A nanobody against pyrimidine/purine nucleoside phosphorylase

The starting design was a 117-residue nanobody lying across the strands and adjoining loops of pyrimidine/purine nucleoside phosphorylase from Gallionella sp. All structures, and all gains and losses in binding, were computed rather than measured.

Target: MSDKFENVSVGKIANVFFDGKCVSHSVYFADGTRKTCGVIMPNSQLNFEVGVPELMEITGGTCQVKIKGESAFKTYTAGTSFKVAENSSFDIHAGADAVNYVCSFG

Starting design: QVQLQESGGGLVQAGGSLRLSCAASGSTSSINLMGWYRQAPGKQRELVAVIENGEEFYADSVKGRFTISRDNAKNTVYLQMDSLRPEDTAVYYCNAEVGRRGSLEYWGQGTQVTVSS

Here is the predicted structure of the unmutated complex.
């Protein structure tokens, strides 16, 4: 079961984005990788700019995502994921429920 | 755009010390994380130390020997490396994250650190 991270360090101070609509904590692994574990508040419409490639894993809730260059929003629910290429962006819309995610980089 | 420039690398004997510096320039107002990674020949790049929102994180292999610090006014991060060992030999890369998501990363060109026995 991969419902939790084990043997990690967690940053105690949250990263707060978009006036509180997105909050995350960094998770540091002994092997030298970092991920973020975060939440997008209900009724949020956010645009994220991406420098390095990202994997966005949705772990809770439902969102609509439109990646730069795509023609339409797609629905993502818990257990689904999407990748964003380097130097790109995506729009993400949370509905009535908060959206939980894990972001991996690279 | 953010540009990162490392300095302070070189050759040092085991047990010695070096201080690395990395200055950020350009659109630096939203840098929330700066750090150091290293890559030895034939190995993957690994985290050495990061300072994020005033919190310091270290790889287990460097804890107690390396200290990261940041001068926010100068947008500069430092890595004080003490009690150096031959296994610390690597190219050290400065890293910064900018933006609302912690996902927009910039990297320096790297500076060589060589620790002789």
């Amino acid at each position: 079961m991969s419902d939790k991270f084990e043997n990690v360090s967690v940053g105690k101070i949250a990263n707060v984005f978009f006036d509180g609509k997105c909050v995350s904590h960094s998770v540091y692994f002994a092997d030298g990788t970092r991920k973020t574990c975060g939440v997008i508040m209900p009724n949020s419409q956010l645009n994220f700019e991406v420098g390095v490639p990202e994997l966005m894993e949705i772990t809770g809730g439902t969102c609509q995502v439109k990646i730069k260059g795509e023609s339409a929003f797609k629905t993502y629910t818990a257990g689904t994921s999407f990748k964003v290429a380097e130097n790109s962006s995506f729009d993400i819309h949370a509905g009535a429920d908060a959206v939980n995610y894990v972001c991996s980089f690279g | 755009q953010v540009q990162l420039q490392e300095s302070g690398g070189g050759l040092v004997q085991a047990g010695g010390s070096l201080r690395l510096s990395c200055a950020a320039s350009g659109s630096t107002s939203s840098i929330n994380l700066m750090g150091w990674y290293r890559q030895a020949p034939g190995k993957q790049r690994e985290l050495v130390a990061v300072i994020e929102n005033g919190e310091e994180f270290y790889a287990d292999s460097v804890k107690g020997r390396f200290t990261i610090s940041r001068d926010n006014a100068k947008n500069t991060v430092y890595l004080q490396m003490d009690s150096l060992r031959p296994e610390d030999t690597a190219v050290y890369y400065c890293n910064a994250e900018v933006g609302r998501r912690g996902s927009l990363e910039y990297w320096g060109q790297g500076t060589q650190v060589t620790v002789s026995s």

Numbering is sequential along each chain, and residues belong to the binder unless marked as the target's. In CDR2, E52 hydrogen-bonded to target N15, S26 and Y28, and E55 to the backbone of target K12 and I13. L47, V50 and F57 gathered around target Y28. In CDR3, E97 and E105 formed salt bridges with target R34, while R100 and S103 rested against aromatic side chains. Each step was compared with the best design so far, the baseline.

Judged against the starting design, E55Y/G99S conferred diminished predicted binding. The variant could not be placed reliably. Losing the backbone hydrogen bonds made by E55 was a plausible cause, although the change at G99, near target F17, may have contributed.

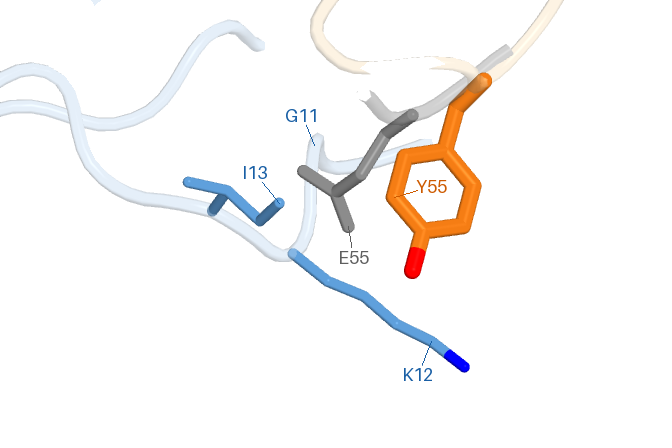
E55Y beside target G11, K12 and I13, with the old side chain gray, the new one orange and target residues blue. The close-ups each come from a single predicted structure, whose polar contacts are dashed; the text follows the consensus of the predictions, so the two can differ.

Predicted affinity following E52K decreased sharply from the baseline, and no dependable binding geometry emerged. Lysine could not accept hydrogen bonds from target N15, S26 and Y28 as glutamate could, and its positive charge probably suited the neighbourhood of target R34 poorly.

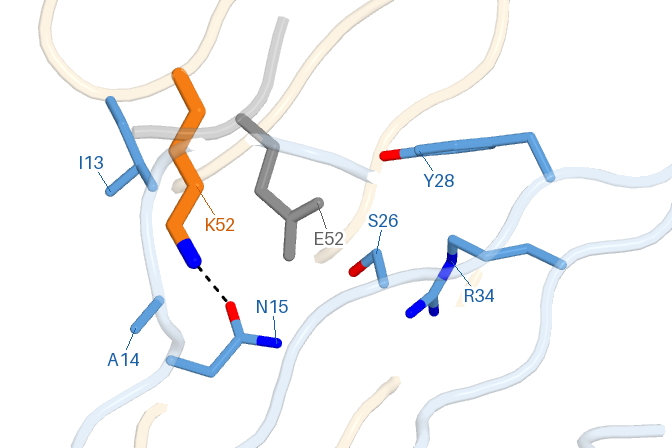
E52K with target N15, S26, Y28 and R34.

Following G99T/S103Y, the modelled complex was more stable, and this variant became the baseline. T99 settled against target F17, which glycine had only grazed. Y103 gave up serine's hydrogen bond to the target E49 backbone, but lay against target F17, T36 and F105 and hydrogen-bonded to target N15 and S24. Elsewhere, E52 gained a salt bridge with target R34, and R101 a backbone hydrogen bond with target E49. Fuller coverage of the aromatic patch probably helped, though the two mutations were not separated.

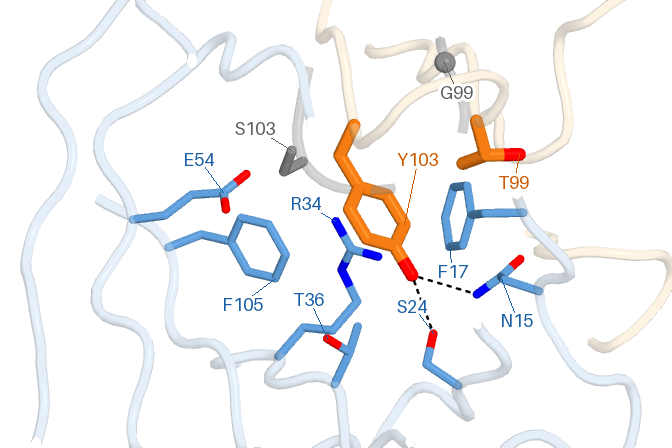
S103Y and G99T with target N15, F17, S24, T36 and F105.

In comparison to the new baseline, the binder carrying F57Y showed a loss of predicted affinity. Tyrosine hydrogen-bonded to the target F29 backbone and stayed against target S9 and Y28, but left target V10 and G11. The E52 salt bridge also disappeared. Accommodating the hydroxyl apparently cost more than its bond returned.

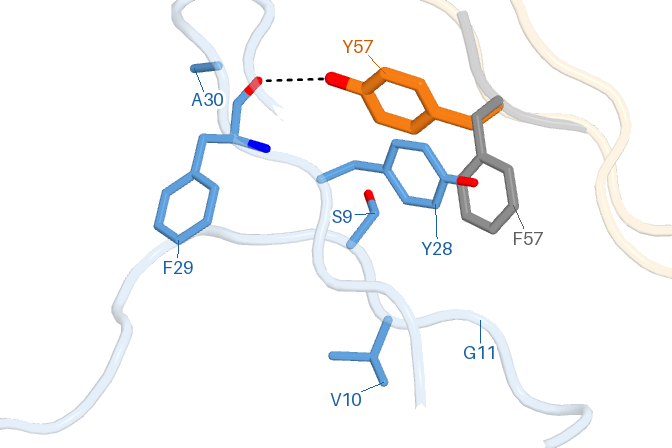
F57Y with target S9, V10, G11, Y28 and F29.

For E55V, the computed result was a loss of binding relative to the baseline. Valine made no lasting contact where glutamate had held the backbone of target K12 and I13, and both E52 and N53 lost hydrogen bonds to target N15. The carboxylate thus seemed to anchor this side of CDR2.

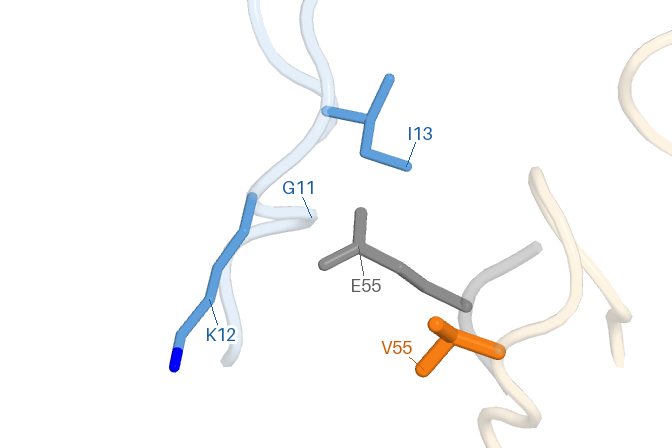
E55V with target G11, K12 and I13.

With G102Y/L104G, predicted binding deteriorated relative to the baseline. Y102 only brushed target F17 and F18, while G104 lost leucine's contact with target E49. The R101 backbone switched its hydrogen bond from target E49 to target F18, suggesting a rearranged loop for which either mutation could have been responsible.

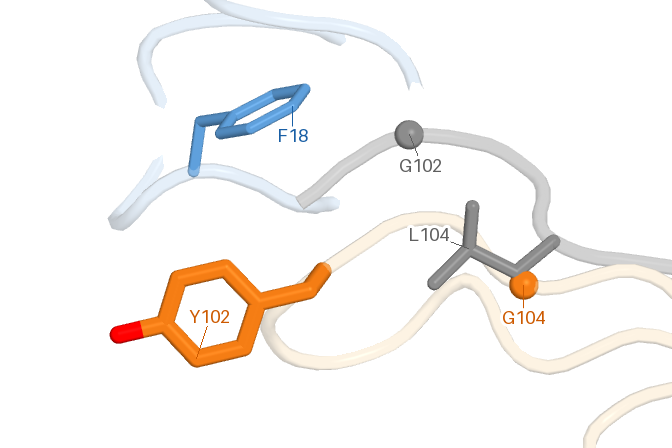
G102Y/L104G near target F18, with the old binder laid onto the new pose.

Judged against the baseline, G102A/E105I conferred weaker modelled binding. A102 pressed against target E49, and I105 kept contact with target V52 but could not pair with target R34. Backbone hydrogen bonds from R101 to target E49 and from Y103 to target G51 were lost, so a disturbed main chain may have contributed.

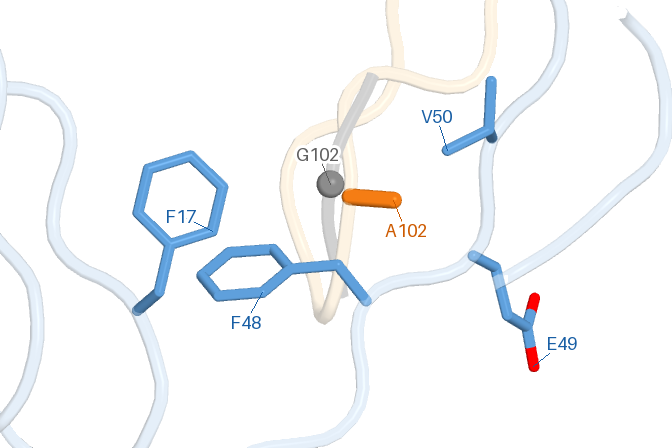
G102A with target F17, F48, E49 and V50.

Predicted affinity following S30G/R100S increased, and both mutations were carried forward. Position 30, in CDR1, made no persistent contact before or after, and position 100 only skimmed target F17 in both designs. Elsewhere, Y103 gained hydrogen bonds to target T36 and Y101 while losing its backbone bond to target G51, and L33 regained contact with target R34. The benefit was presumably indirect and could not be assigned to either mutation.

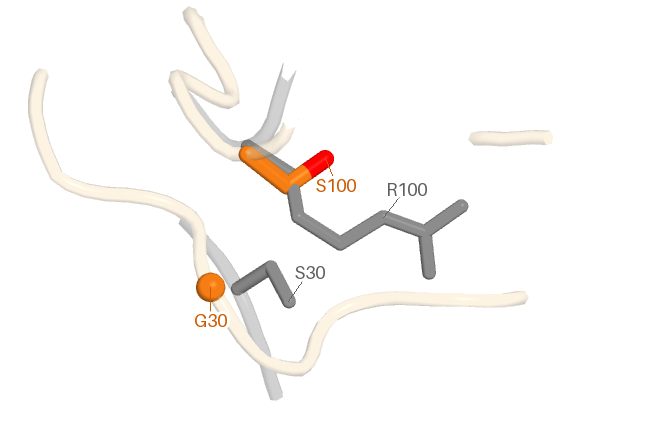
R100S and S30G, with no target residue close enough to be drawn.

Following N53D/E105P, the complex was predicted to be far less stable, and its arrangement was uncertain. N53 had rested on target I13, and E105 had paired with target R34. A new charge beside a hydrophobic side chain, a proline constraining CDR3, or both could have been responsible.

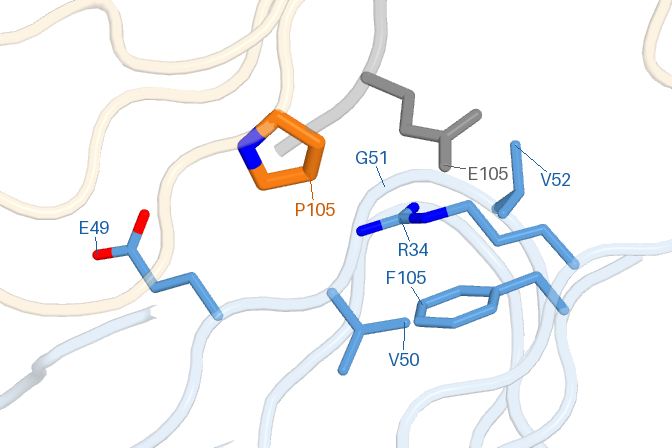
E105P with target R34, V52 and F105.

In comparison to the baseline, the binder carrying E105Q showed a gain in predicted affinity and replaced it. Glutamine kept the contact with target V52 but gave up the salt bridge to target R34, and no new contact explained the gain. Since E52 and E97 already paired with that arginine, a third carboxylate may not have repaid the cost of shedding its water.

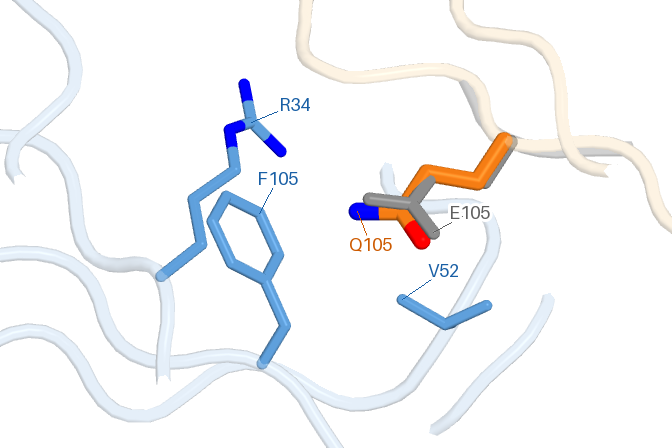
E105Q with target R34, V52 and F105.

For Y103T, the result was a loss of computed binding relative to this baseline. Threonine retained only target F105, abandoning contacts with target F17, T36 and C103 and hydrogen bonds to target S24, T36 and Y101. It was probably too short to fill the site, and a new bond from N32 to target N15 did not compensate.

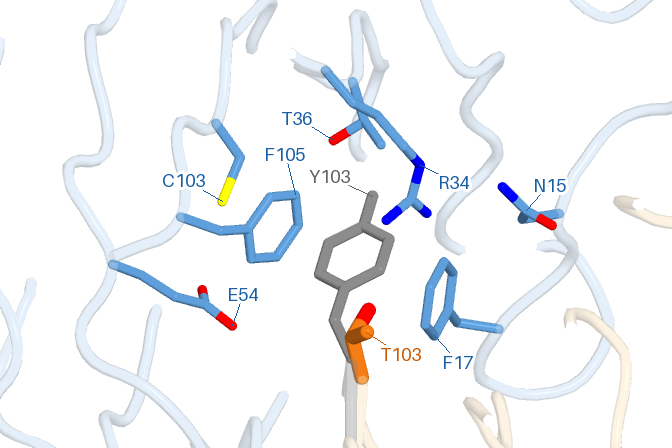
Y103T with target F17, T36, C103 and F105.

With F57N, modelled binding deteriorated from the baseline. Asparagine still met target Y28 but no longer reached target S9. Together with the tyrosine result, this suggested a preference for a wholly nonpolar ring.

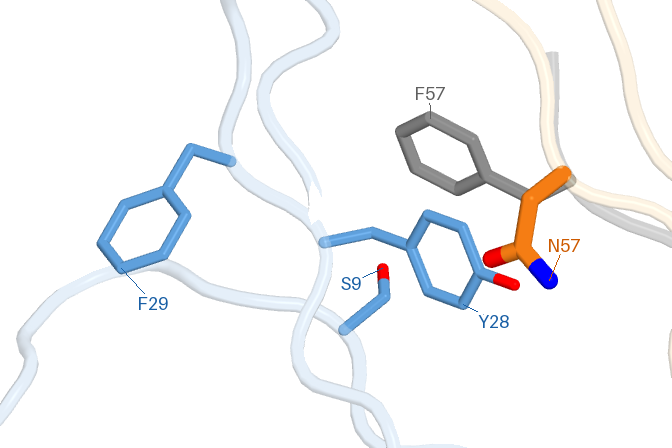
F57N with target S9, Y28 and F29.

Judged against the baseline, Q105M conferred diminished predicted binding. Methionine kept target V52 and added target F105, so the contacts did not explain the loss. A neutral polar group may simply have been better suited beside target R34.

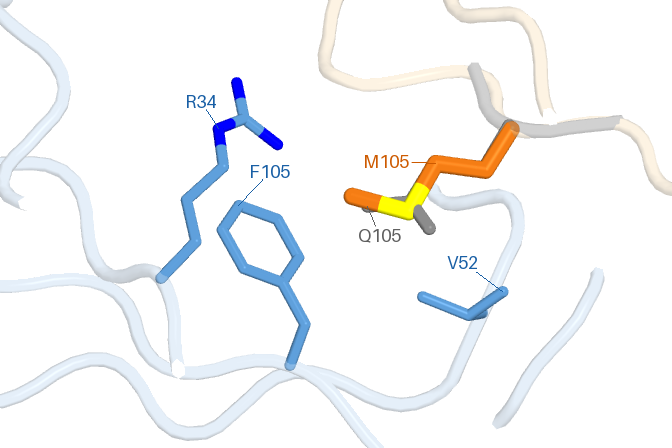
Q105M with target R34, V52 and F105.

Computed affinity following N53T fell far below the baseline. Threonine scarcely reached target I13, E55 lost contact with target G11, and target R34 lost both L33 and its salt bridge with E52. Branching close to the backbone may have shifted CDR2 as a whole.

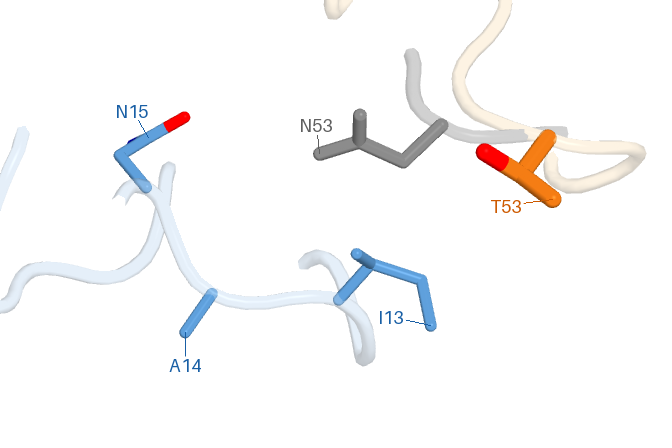
N53T with target I13, A14 and N15.

Following G102A alone, the modelled complex was much less stable than the baseline. Alanine again met target E49, while R101 lost its backbone hydrogen bond, salt bridge and packing with that residue. Every variant replacing G102 lost this backbone bond, suggesting that the loop needed glycine's small size or conformational freedom.

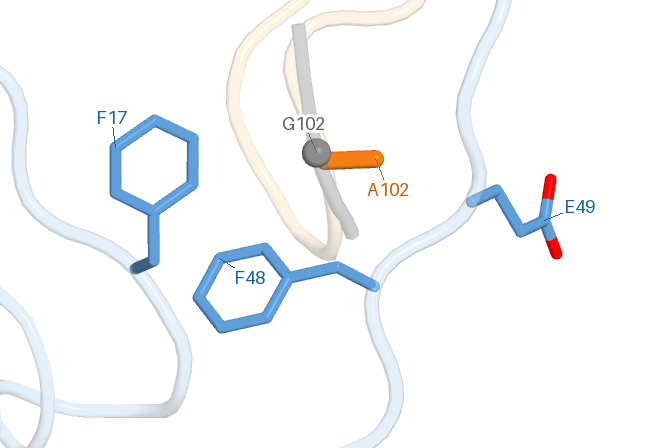
G102A with target F17, F48 and E49.

In comparison to the baseline, the binder carrying E55Y/Y103F showed a large loss of predicted affinity. Y55 let go of the target loop from G11 to I13. F103 stayed against target F17, T36 and F105 but, lacking a hydroxyl, lost the hydrogen bonds to target S24, T36 and Y101. Both mutations removed polar anchors, and their shares of the loss were unresolved.

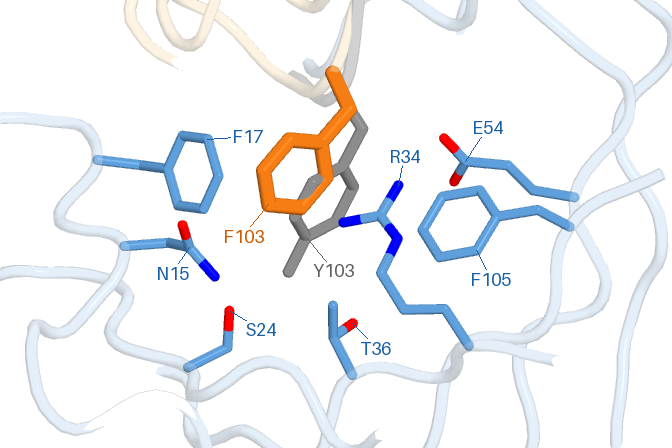
Y103F with target N15, F17, S24, T36 and F105.

For E55R/E97D, the predicted result was a severe loss relative to the baseline, with no trustworthy placement of the binder. Arginine was unlikely to reproduce glutamate's bonds to the target backbone, and the shorter aspartate may have struggled to reach target R34.

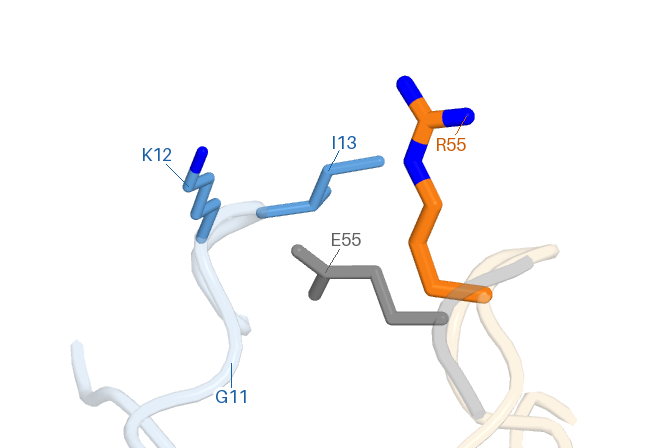
E55R with target G11, K12 and I13.

The best design carried S30G/G99T/R100S/S103Y/E105Q. It was predicted to bind far better than the start, through a confidently modelled interface.

Final design: QVQLQESGGGLVQAGGSLRLSCAASGSTSGINLMGWYRQAPGKQRELVAVIENGEEFYADSVKGRFTISRDNAKNTVYLQMDSLRPEDTAVYYCNAEVTSRGYLQYWGQGTQVTVSS

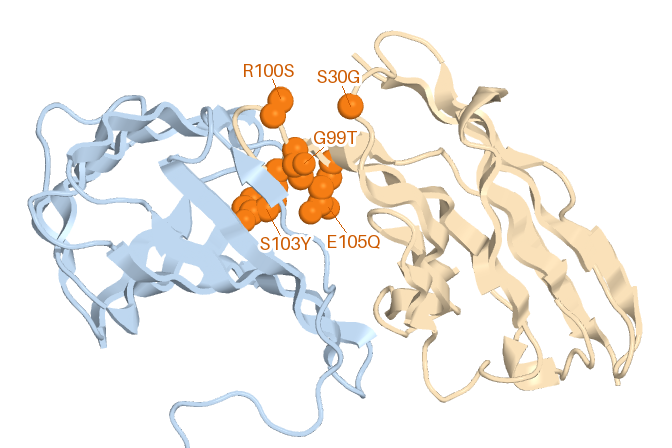
The final complex, with the target pale blue, the binder pale orange and side chains that differ from the start as orange spheres.

For this target, the predictions favored a tyrosine at binder position 103, its ring against target F17 and F105 and its hydroxyl among target S24, T36 and Y101. In CDR2 they favored E52 for target S26, Y28 and R34, N53 against target I13, E55 for the backbone of target K12 and I13, and a nonpolar F57 beside target Y28. Around target R34, they favored keeping E52 and E97, with a neutral glutamine at 105. G102 appeared to let R101 engage target E49, while G30, T99 and S100 were supported only as members of pairs. The changes to avoid were a positive charge at 52, threonine at 53, loss of the carboxylate at 55, polar groups at 57, a side chain at 102, a short residue at 103 and a hydrophobic one at 105.